Minibinder variants against a DUF2750 domain-containing protein

The target was a DUF2750 domain-containing protein from Actinomycetes.

Target sequence: MTTPSAANSARFFTEAIRDGAVWTVRDADGMPAPMNASGERAMPFWSLRTRAERVREISPEYHPFEVVSIPLDDFQTKWLPGLSRDGLKVGVNWAGARATGYDLSPEEVETRLDIERASGGHPGIKRIEGTAGSLPLRHPSA

Starting binder: MSDAYFVAEVKRELRGLPLEEKLRLVVEAAKERLRENPIEGPDVVLIEVEDERGNSSALYFEPP

This is the structural model for those sequences.
Amino acid sequence: MTTPSAANSARFFTEAIRDGAVWTVRDADGMPAPMNASGERAMPFWSLRTRAERVREISPEYHPFEVVSIPLDDFQTKWLPGLSRDGLKVGVNWAGARATGYDLSPEEVETRLDIERASGGHPGIKRIEGTAGSLPLRHPSA
Amino acid sequence: MSDAYFVAEVKRELRGLPLEEKLRLVVEAAKERLRENPIEGPDVVLIEVEDERGNSSALYFEPP
């Protein structure tokens, strides 16, 4: 069953694949991994800089942090494996003054990224000239 | 040596300090140790500290 928050979490994957990056927050010490109400730790990630900045603006606990980007490749090859090894969840597009939302396992996130990439979003590079039809304005000399 | 093992050892040495201070000091010590003695392992390190009341705080950092 999909809730409105679960449907909103799907935007994480579409936007991350499209943009090739995710966002998190940090200070001089590092990147927070707070405990949720269920007693599980998760590290927050956002699919847009503006989503993360919004949380910084309205959530007092996040005001001291800076929003930073993580290339999607680093997210998948460094962060997801590290979180999986340590048994933490991935917070996806947390929102609101309490900065809460869905928490997914690293494995679920990896699977969802693979699915999104296969569905024809903006997963990495498509061949500019490999698709049927005329697309000259996307590339000046396509 | 796992990151969880390292975290547990340092938590004991900082008994009595406020949670935020414990975290800052543990992180600084961990980064210094990893600079001097790099270890094979994940490119990200979890630090978790706990106070005497059972409250905890945690963060990740990338080895220097």

All structures and binding effects described here were computed, and would need to be confirmed by experiment.

Variant 1. Glu48Lys reversed a charge on the binder's first strand, where Glu48 formed a salt bridge with target Arg41. Binding was predicted to be far looser than for the starting design, which served as the baseline. Lys48 made no steady target contact, and binder Lys31, Pro42 and Leu59 also lost interactions. The likely cause was the exchange of an attractive charge pair for like charges.

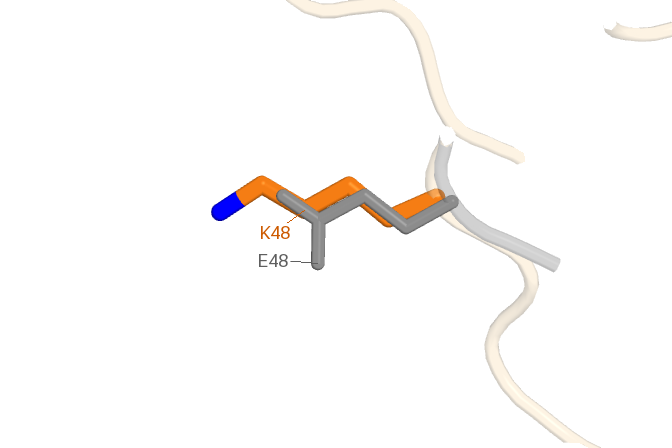
Glu48Lys with the old binder laid onto the new pose, the old side chain gray and the new one orange; target residues, blue in other close-ups, are too distant to appear. The close-ups each come from a single predicted structure, whose polar contacts are dashed; the description keeps to bonds found in a majority of the models.

Variant 2. Leu59Arg replaced a leucine on the binder's second strand that rested against target Asp29 and Gly30. Against the baseline, it was predicted to give a better binder, and it was carried forward. Arg59 kept those contacts, reached target Met31 and Phe65, and formed a salt bridge with Asp27. A long, positive side chain apparently suited this acidic patch enough to outweigh losing the backbone hydrogen bond from binder Ala58 to target Ala33 and the salt bridge from binder Glu62 to target Lys78.

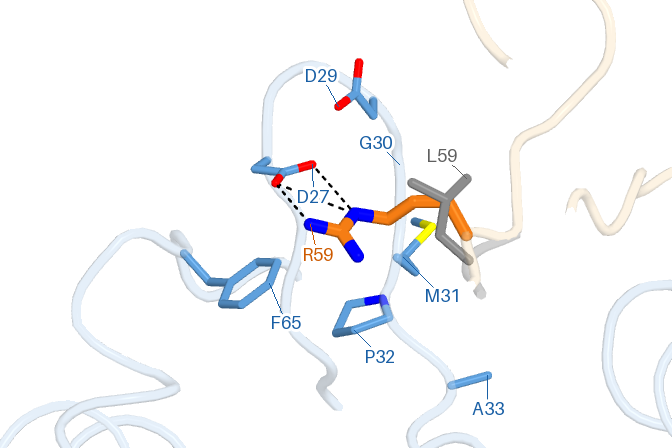
Leu59Arg with target Asp27, Asp29, Gly30, Met31, Pro32, Ala33 and Phe65.

Variant 3. Glu62Asp shortened a binder loop residue that lay against target Trp79. With this replacement, the modelled association seemed to hold, and the baseline was kept. Asp62 gave up the tryptophan contact and formed a salt bridge with target Lys78, so the gain and loss may have roughly cancelled.

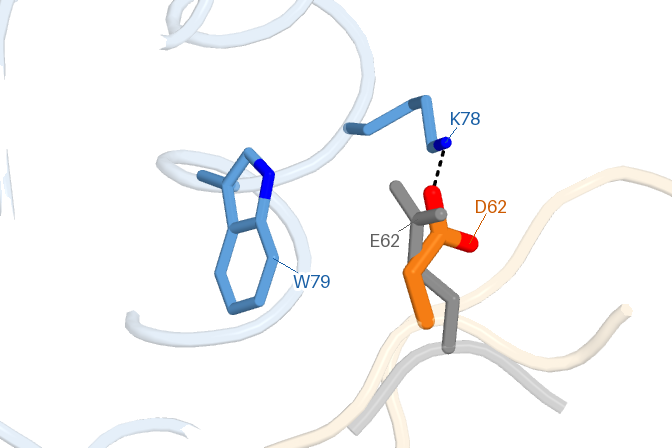
Glu62Asp with target Lys78 and Trp79.

Variant 4. Arg59Glu reversed the charge of the binder residue that paired with target Asp27 and touched Asp29, Gly30, Met31 and Phe65. The prediction was for much looser binding than the baseline, so Arg59 stayed. The variant could not be placed reliably on the target. Glutamate was probably repelled by the target aspartates, which fitted the order at this position: positive first, neutral next, negative last.

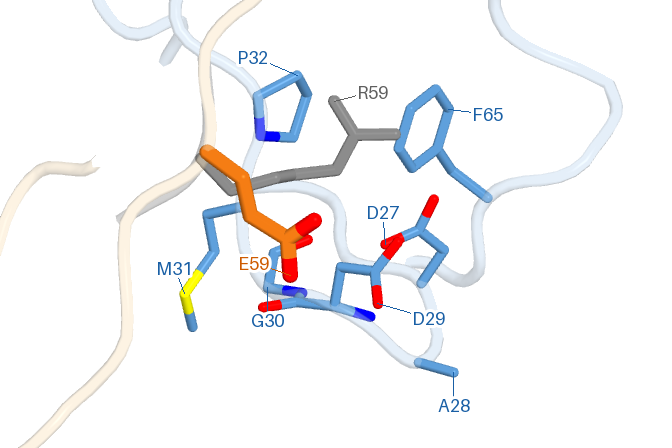
Arg59Glu laid onto the baseline pose, with target Asp27 through Pro32 and Phe65.

Variant 5. Asp3Ala removed a charge from the binder's first helix, where Asp3 had no steady contact with the target. Against the baseline, it was predicted to leave binding about unchanged, and it was not kept. Ala3 made no lasting contact either, suggesting that the interface did not need this acidic group.

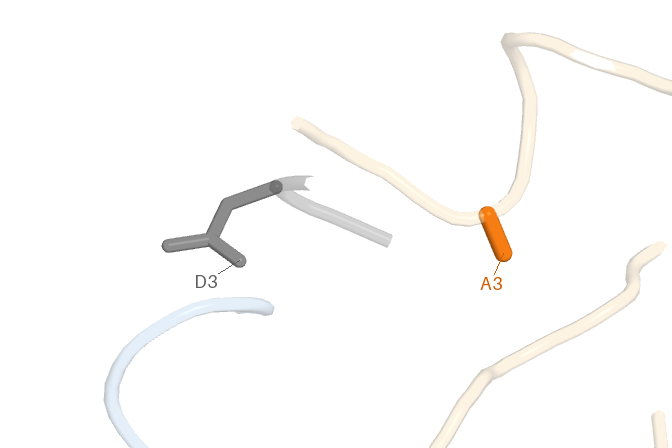
Asp3Ala with the old binder laid onto the new pose and no target residue near enough to draw.

Variant 6. Asp3Phe/Ser57Leu put larger hydrophobic side chains on the binder's first helix and second strand. Asp3 had no stable target contact, while Ser57 only grazed target Arg41. With this pair, the modelled association seemed to deteriorate sharply, and the baseline stood. No dependable binding pose emerged, so there were no new contacts to interpret, and this variant alone could not separate the two effects.

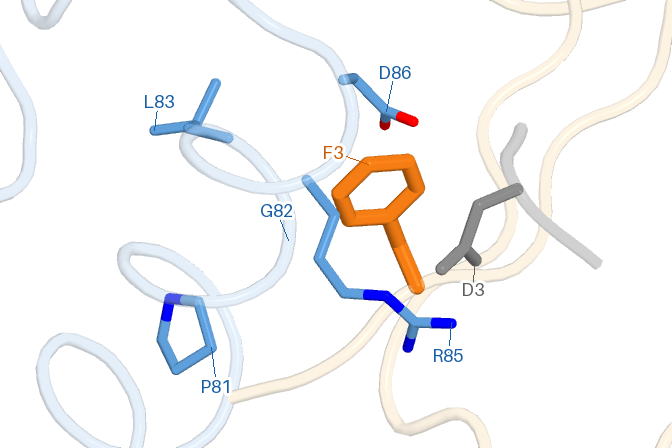
Asp3Phe laid onto the baseline pose, with target Pro81, Gly82, Leu83, Arg85 and Asp86.

Variant 7. Gly16Asp/Ser57Leu changed a binder loop glycine with no steady target contact, along with the same serine near target Arg41. Binding was computed to be far looser than the baseline, and neither replacement was kept. The pose was again uncertain. Suspicion fell on the shared Ser57Leu, whose bulk may have disturbed the strand that meets the target, although it was not tested alone.

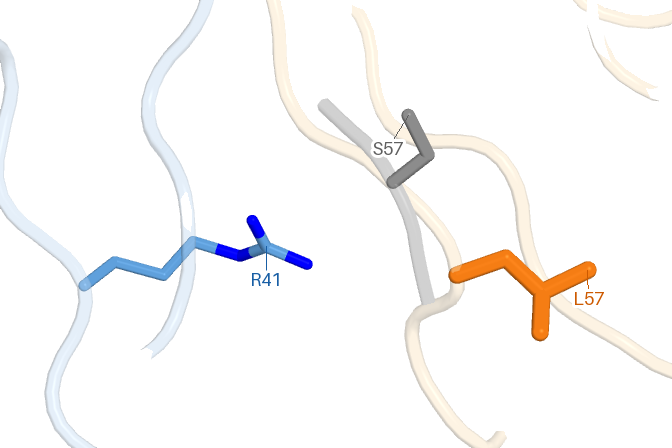
Ser57Leu laid onto the baseline pose, with target Arg41.

Variant 8. Leu46Ala trimmed a side chain on the binder's first strand that packed against target Asp86. Against the baseline, it was predicted to make a much poorer binder, and Leu46 was retained. Ala46 hardly reached Asp86, and the pose shifted. Binder Tyr60 also lost its packing against target Trp79 and its hydrogen bond to Asp86, suggesting that the leucine's bulk helped seat the neighbouring strand.

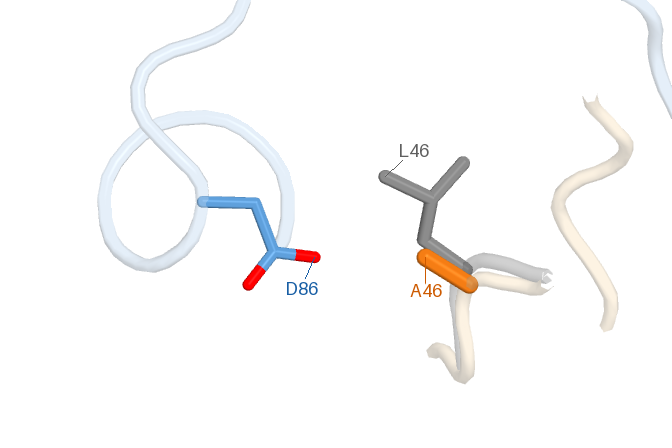
Leu46Ala with target Asp86, the old binder laid onto the new pose.

Variant 9. Glu20Arg reversed a charge on the binder's second helix, where Glu20 made no consistent target contact. With this replacement, the predicted association seemed to improve, and Arg20 joined Arg59 in the baseline. Arg20 formed salt bridges with target Asp27 and Asp29, while binder Lys31 lost its hydrogen bond to the backbone of target Ala28. The gain probably came from offering the acidic patch another long, positive side chain in place of a negative one.

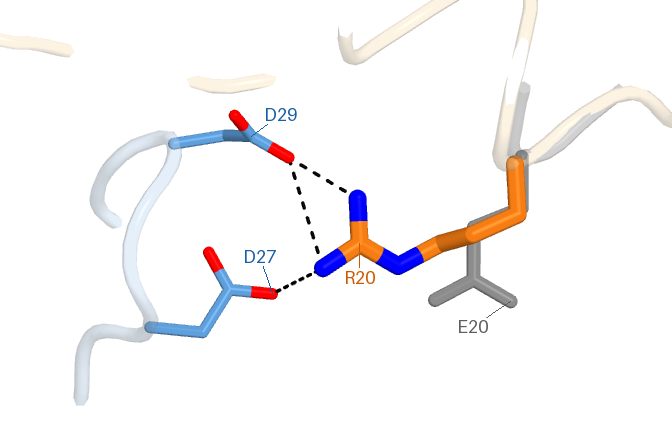
Glu20Arg with target Asp27 and Asp29.

Variant 10. Ala58Leu/Tyr60Val altered the binder's second strand, where Ala58 touched target Arg41. Tyr60 lay against target Ala33, Met43, Trp79, Leu83, Asp86 and Leu88, hydrogen bonded to Asp86, and paired backbone to backbone with Met31. The pair was expected to bind far more loosely than the baseline and was dropped. Leu58 still touched Arg41, but Val60 kept only the backbone bond and the contacts with Met43 and Trp79. Among other shifts, binder Arg20 lost its salt bridge to target Asp29. Valine probably could not fill the tyrosine's largely hydrophobic pocket, though Leu58 may have contributed too.

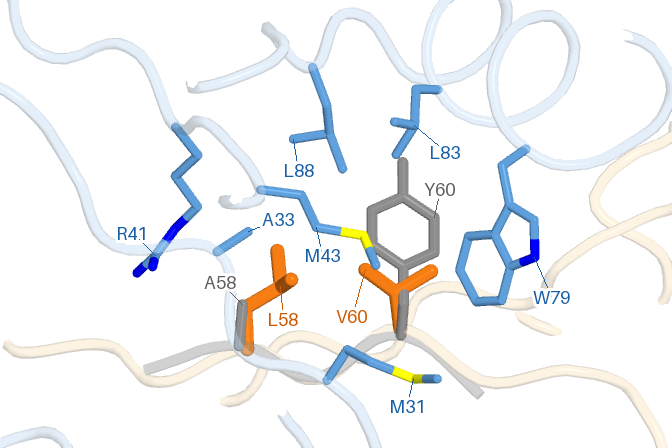
Ala58Leu/Tyr60Val with target Met31, Ala33, Arg41, Met43, Trp79, Leu83 and Leu88.

Variant 11. Tyr5Glu replaced an aromatic residue on the binder's first helix that had no steady target contact. Against the baseline, predicted binding was about the same, and Tyr5 stayed. Glu5 did not engage the target either, which probably explained why so different a side chain mattered so little.

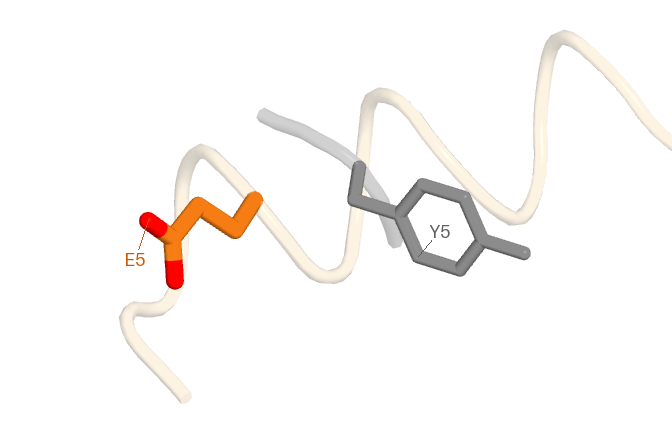
Tyr5Glu with the old binder laid onto the new pose and no target residue within drawing range.

Variant 12. Asp43Met/Leu46Asp changed a binder loop residue that touched target Lys78 and the leucine that lay against target Asp86. With these replacements, the computed association seemed to weaken greatly, and the baseline was kept. No reliable pose was obtained. Asp46 would have removed hydrophobic bulk and set a negative charge beside Asp86, a plausible cause given Leu46Ala, but the role of Met43 remained unresolved.

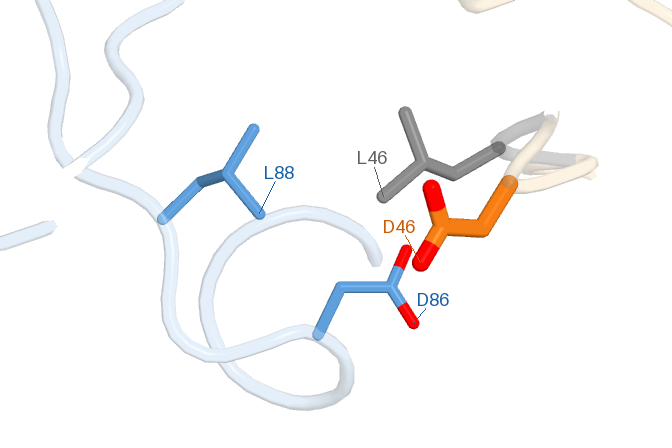
Leu46Asp laid onto the baseline pose, with target Asp86 and Leu88.

Variant 13. Pro42Val/Ser57Ala replaced a binder loop proline that brushed target Arg85 and the serine that brushed target Arg41. Binding was predicted to be on par with the baseline, and the pair was not adopted. Val42 and Ala57 made the same marginal contacts. The tolerance of alanine supported the idea that size had been the difficulty with Leu57.

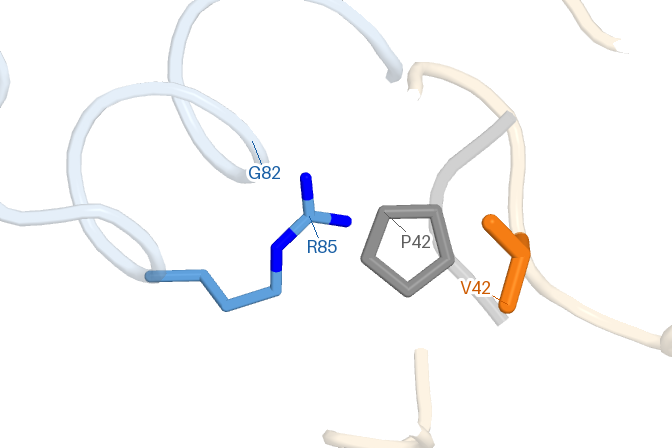
Pro42Val with target Gly82 and Arg85.

Variant 14. Phe61Trp enlarged an aromatic residue on the binder's second strand that only just reached target Asp29. Against the baseline, it was predicted to give a poorer binder, so Phe61 remained. Trp61 touched Asp29 just as lightly, and the contacts did not explain the loss.

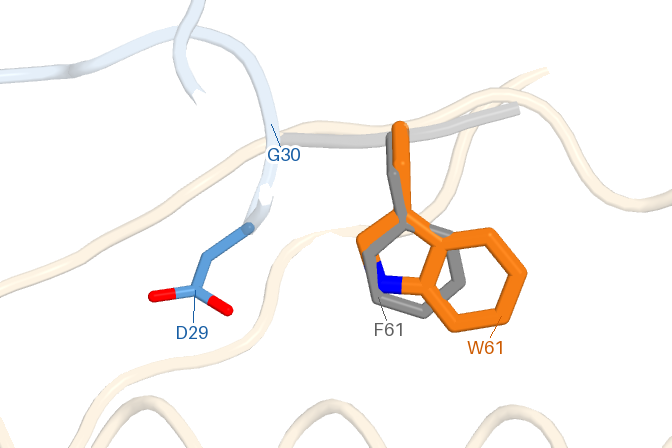
Phe61Trp with target Asp29 and Gly30.

Variant 15. Leu46Ser put a small polar residue in place of the binder leucine resting on target Asp86. With this replacement, the modelled association seemed to deteriorate, and the baseline stood. Ser46 hydrogen bonded to Asp86, and binder Lys31 regained its bond to the backbone of target Ala28. These bonds may have made the loss milder than with alanine, but apparently could not substitute for the leucine's packing.

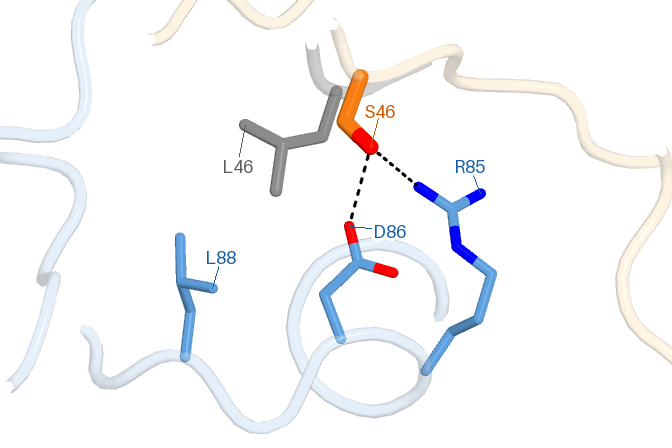
Leu46Ser with target Arg85, Asp86 and Leu88.

Variant 16. Asp3Phe/Pro42Val replaced binder Asp3, which had no steady target contact, and Pro42, which grazed target Arg85. Binding was predicted to be tighter than the baseline, and both were carried forward. Phe3 made no lasting contact and Val42 still only grazed Arg85, although binder Lys31 recovered its hydrogen bond to the backbone of target Ala28. Contacts at the replaced positions did not explain the gain, and neither replacement was tested alone. The result did further implicate Ser57Leu in variant 6.

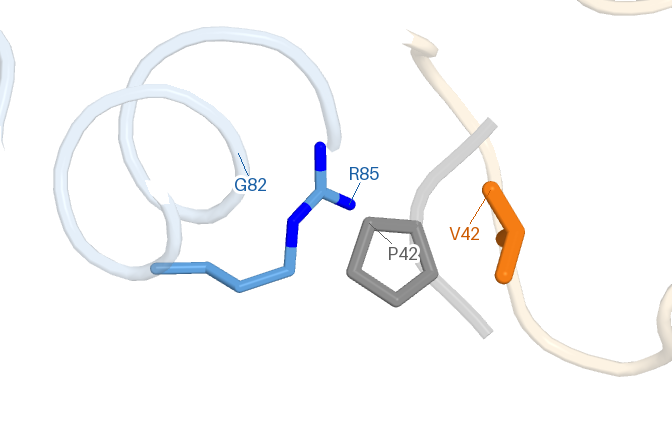
Pro42Val, from Asp3Phe/Pro42Val, with target Gly82 and Arg85.

Variant 16 ranked best overall. It carried Asp3Phe/Glu20Arg/Pro42Val/Leu59Arg, had a confidently modelled interface, and was predicted to bind far better than the starting design.

Final binder: MSFAYFVAEVKRELRGLPLREKLRLVVEAAKERLRENPIEGVDVVLIEVEDERGNSSARYFEPP

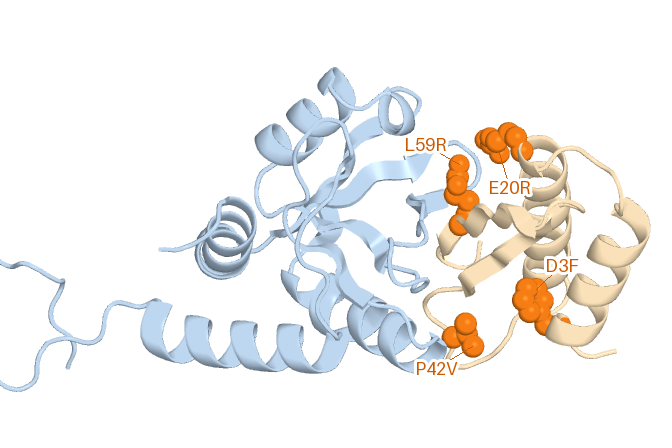
The whole final complex, with the target pale blue, the binder pale orange and the side chains that differ from the start as orange spheres.

The predictions favored an interface built around the binder's second strand. There, Tyr60 paired with the backbone of target Met31, set its aromatic ring among Met43, Trp79, Leu83 and Leu88, and hydrogen bonded to Asp86. Beside it, a bulky hydrophobic residue was preferred at binder position 46, while binder Val44 and Glu62 added packing against target Trp79. Charges fared best when they complemented the target: arginines at binder positions 20 and 59 for the patch formed by target Asp27 and Asp29, and glutamate at binder position 48 for target Arg41. Binder Phe3 and Val42 were favored as a pair, for unclear reasons.

On the binder, the predictions argued against a positive charge at position 48, a negative charge at 59, a small or polar residue at 46, and tryptophan at 61. With less certainty, since the evidence came from paired replacements, they also favored keeping position 57 small and position 60 large and aromatic.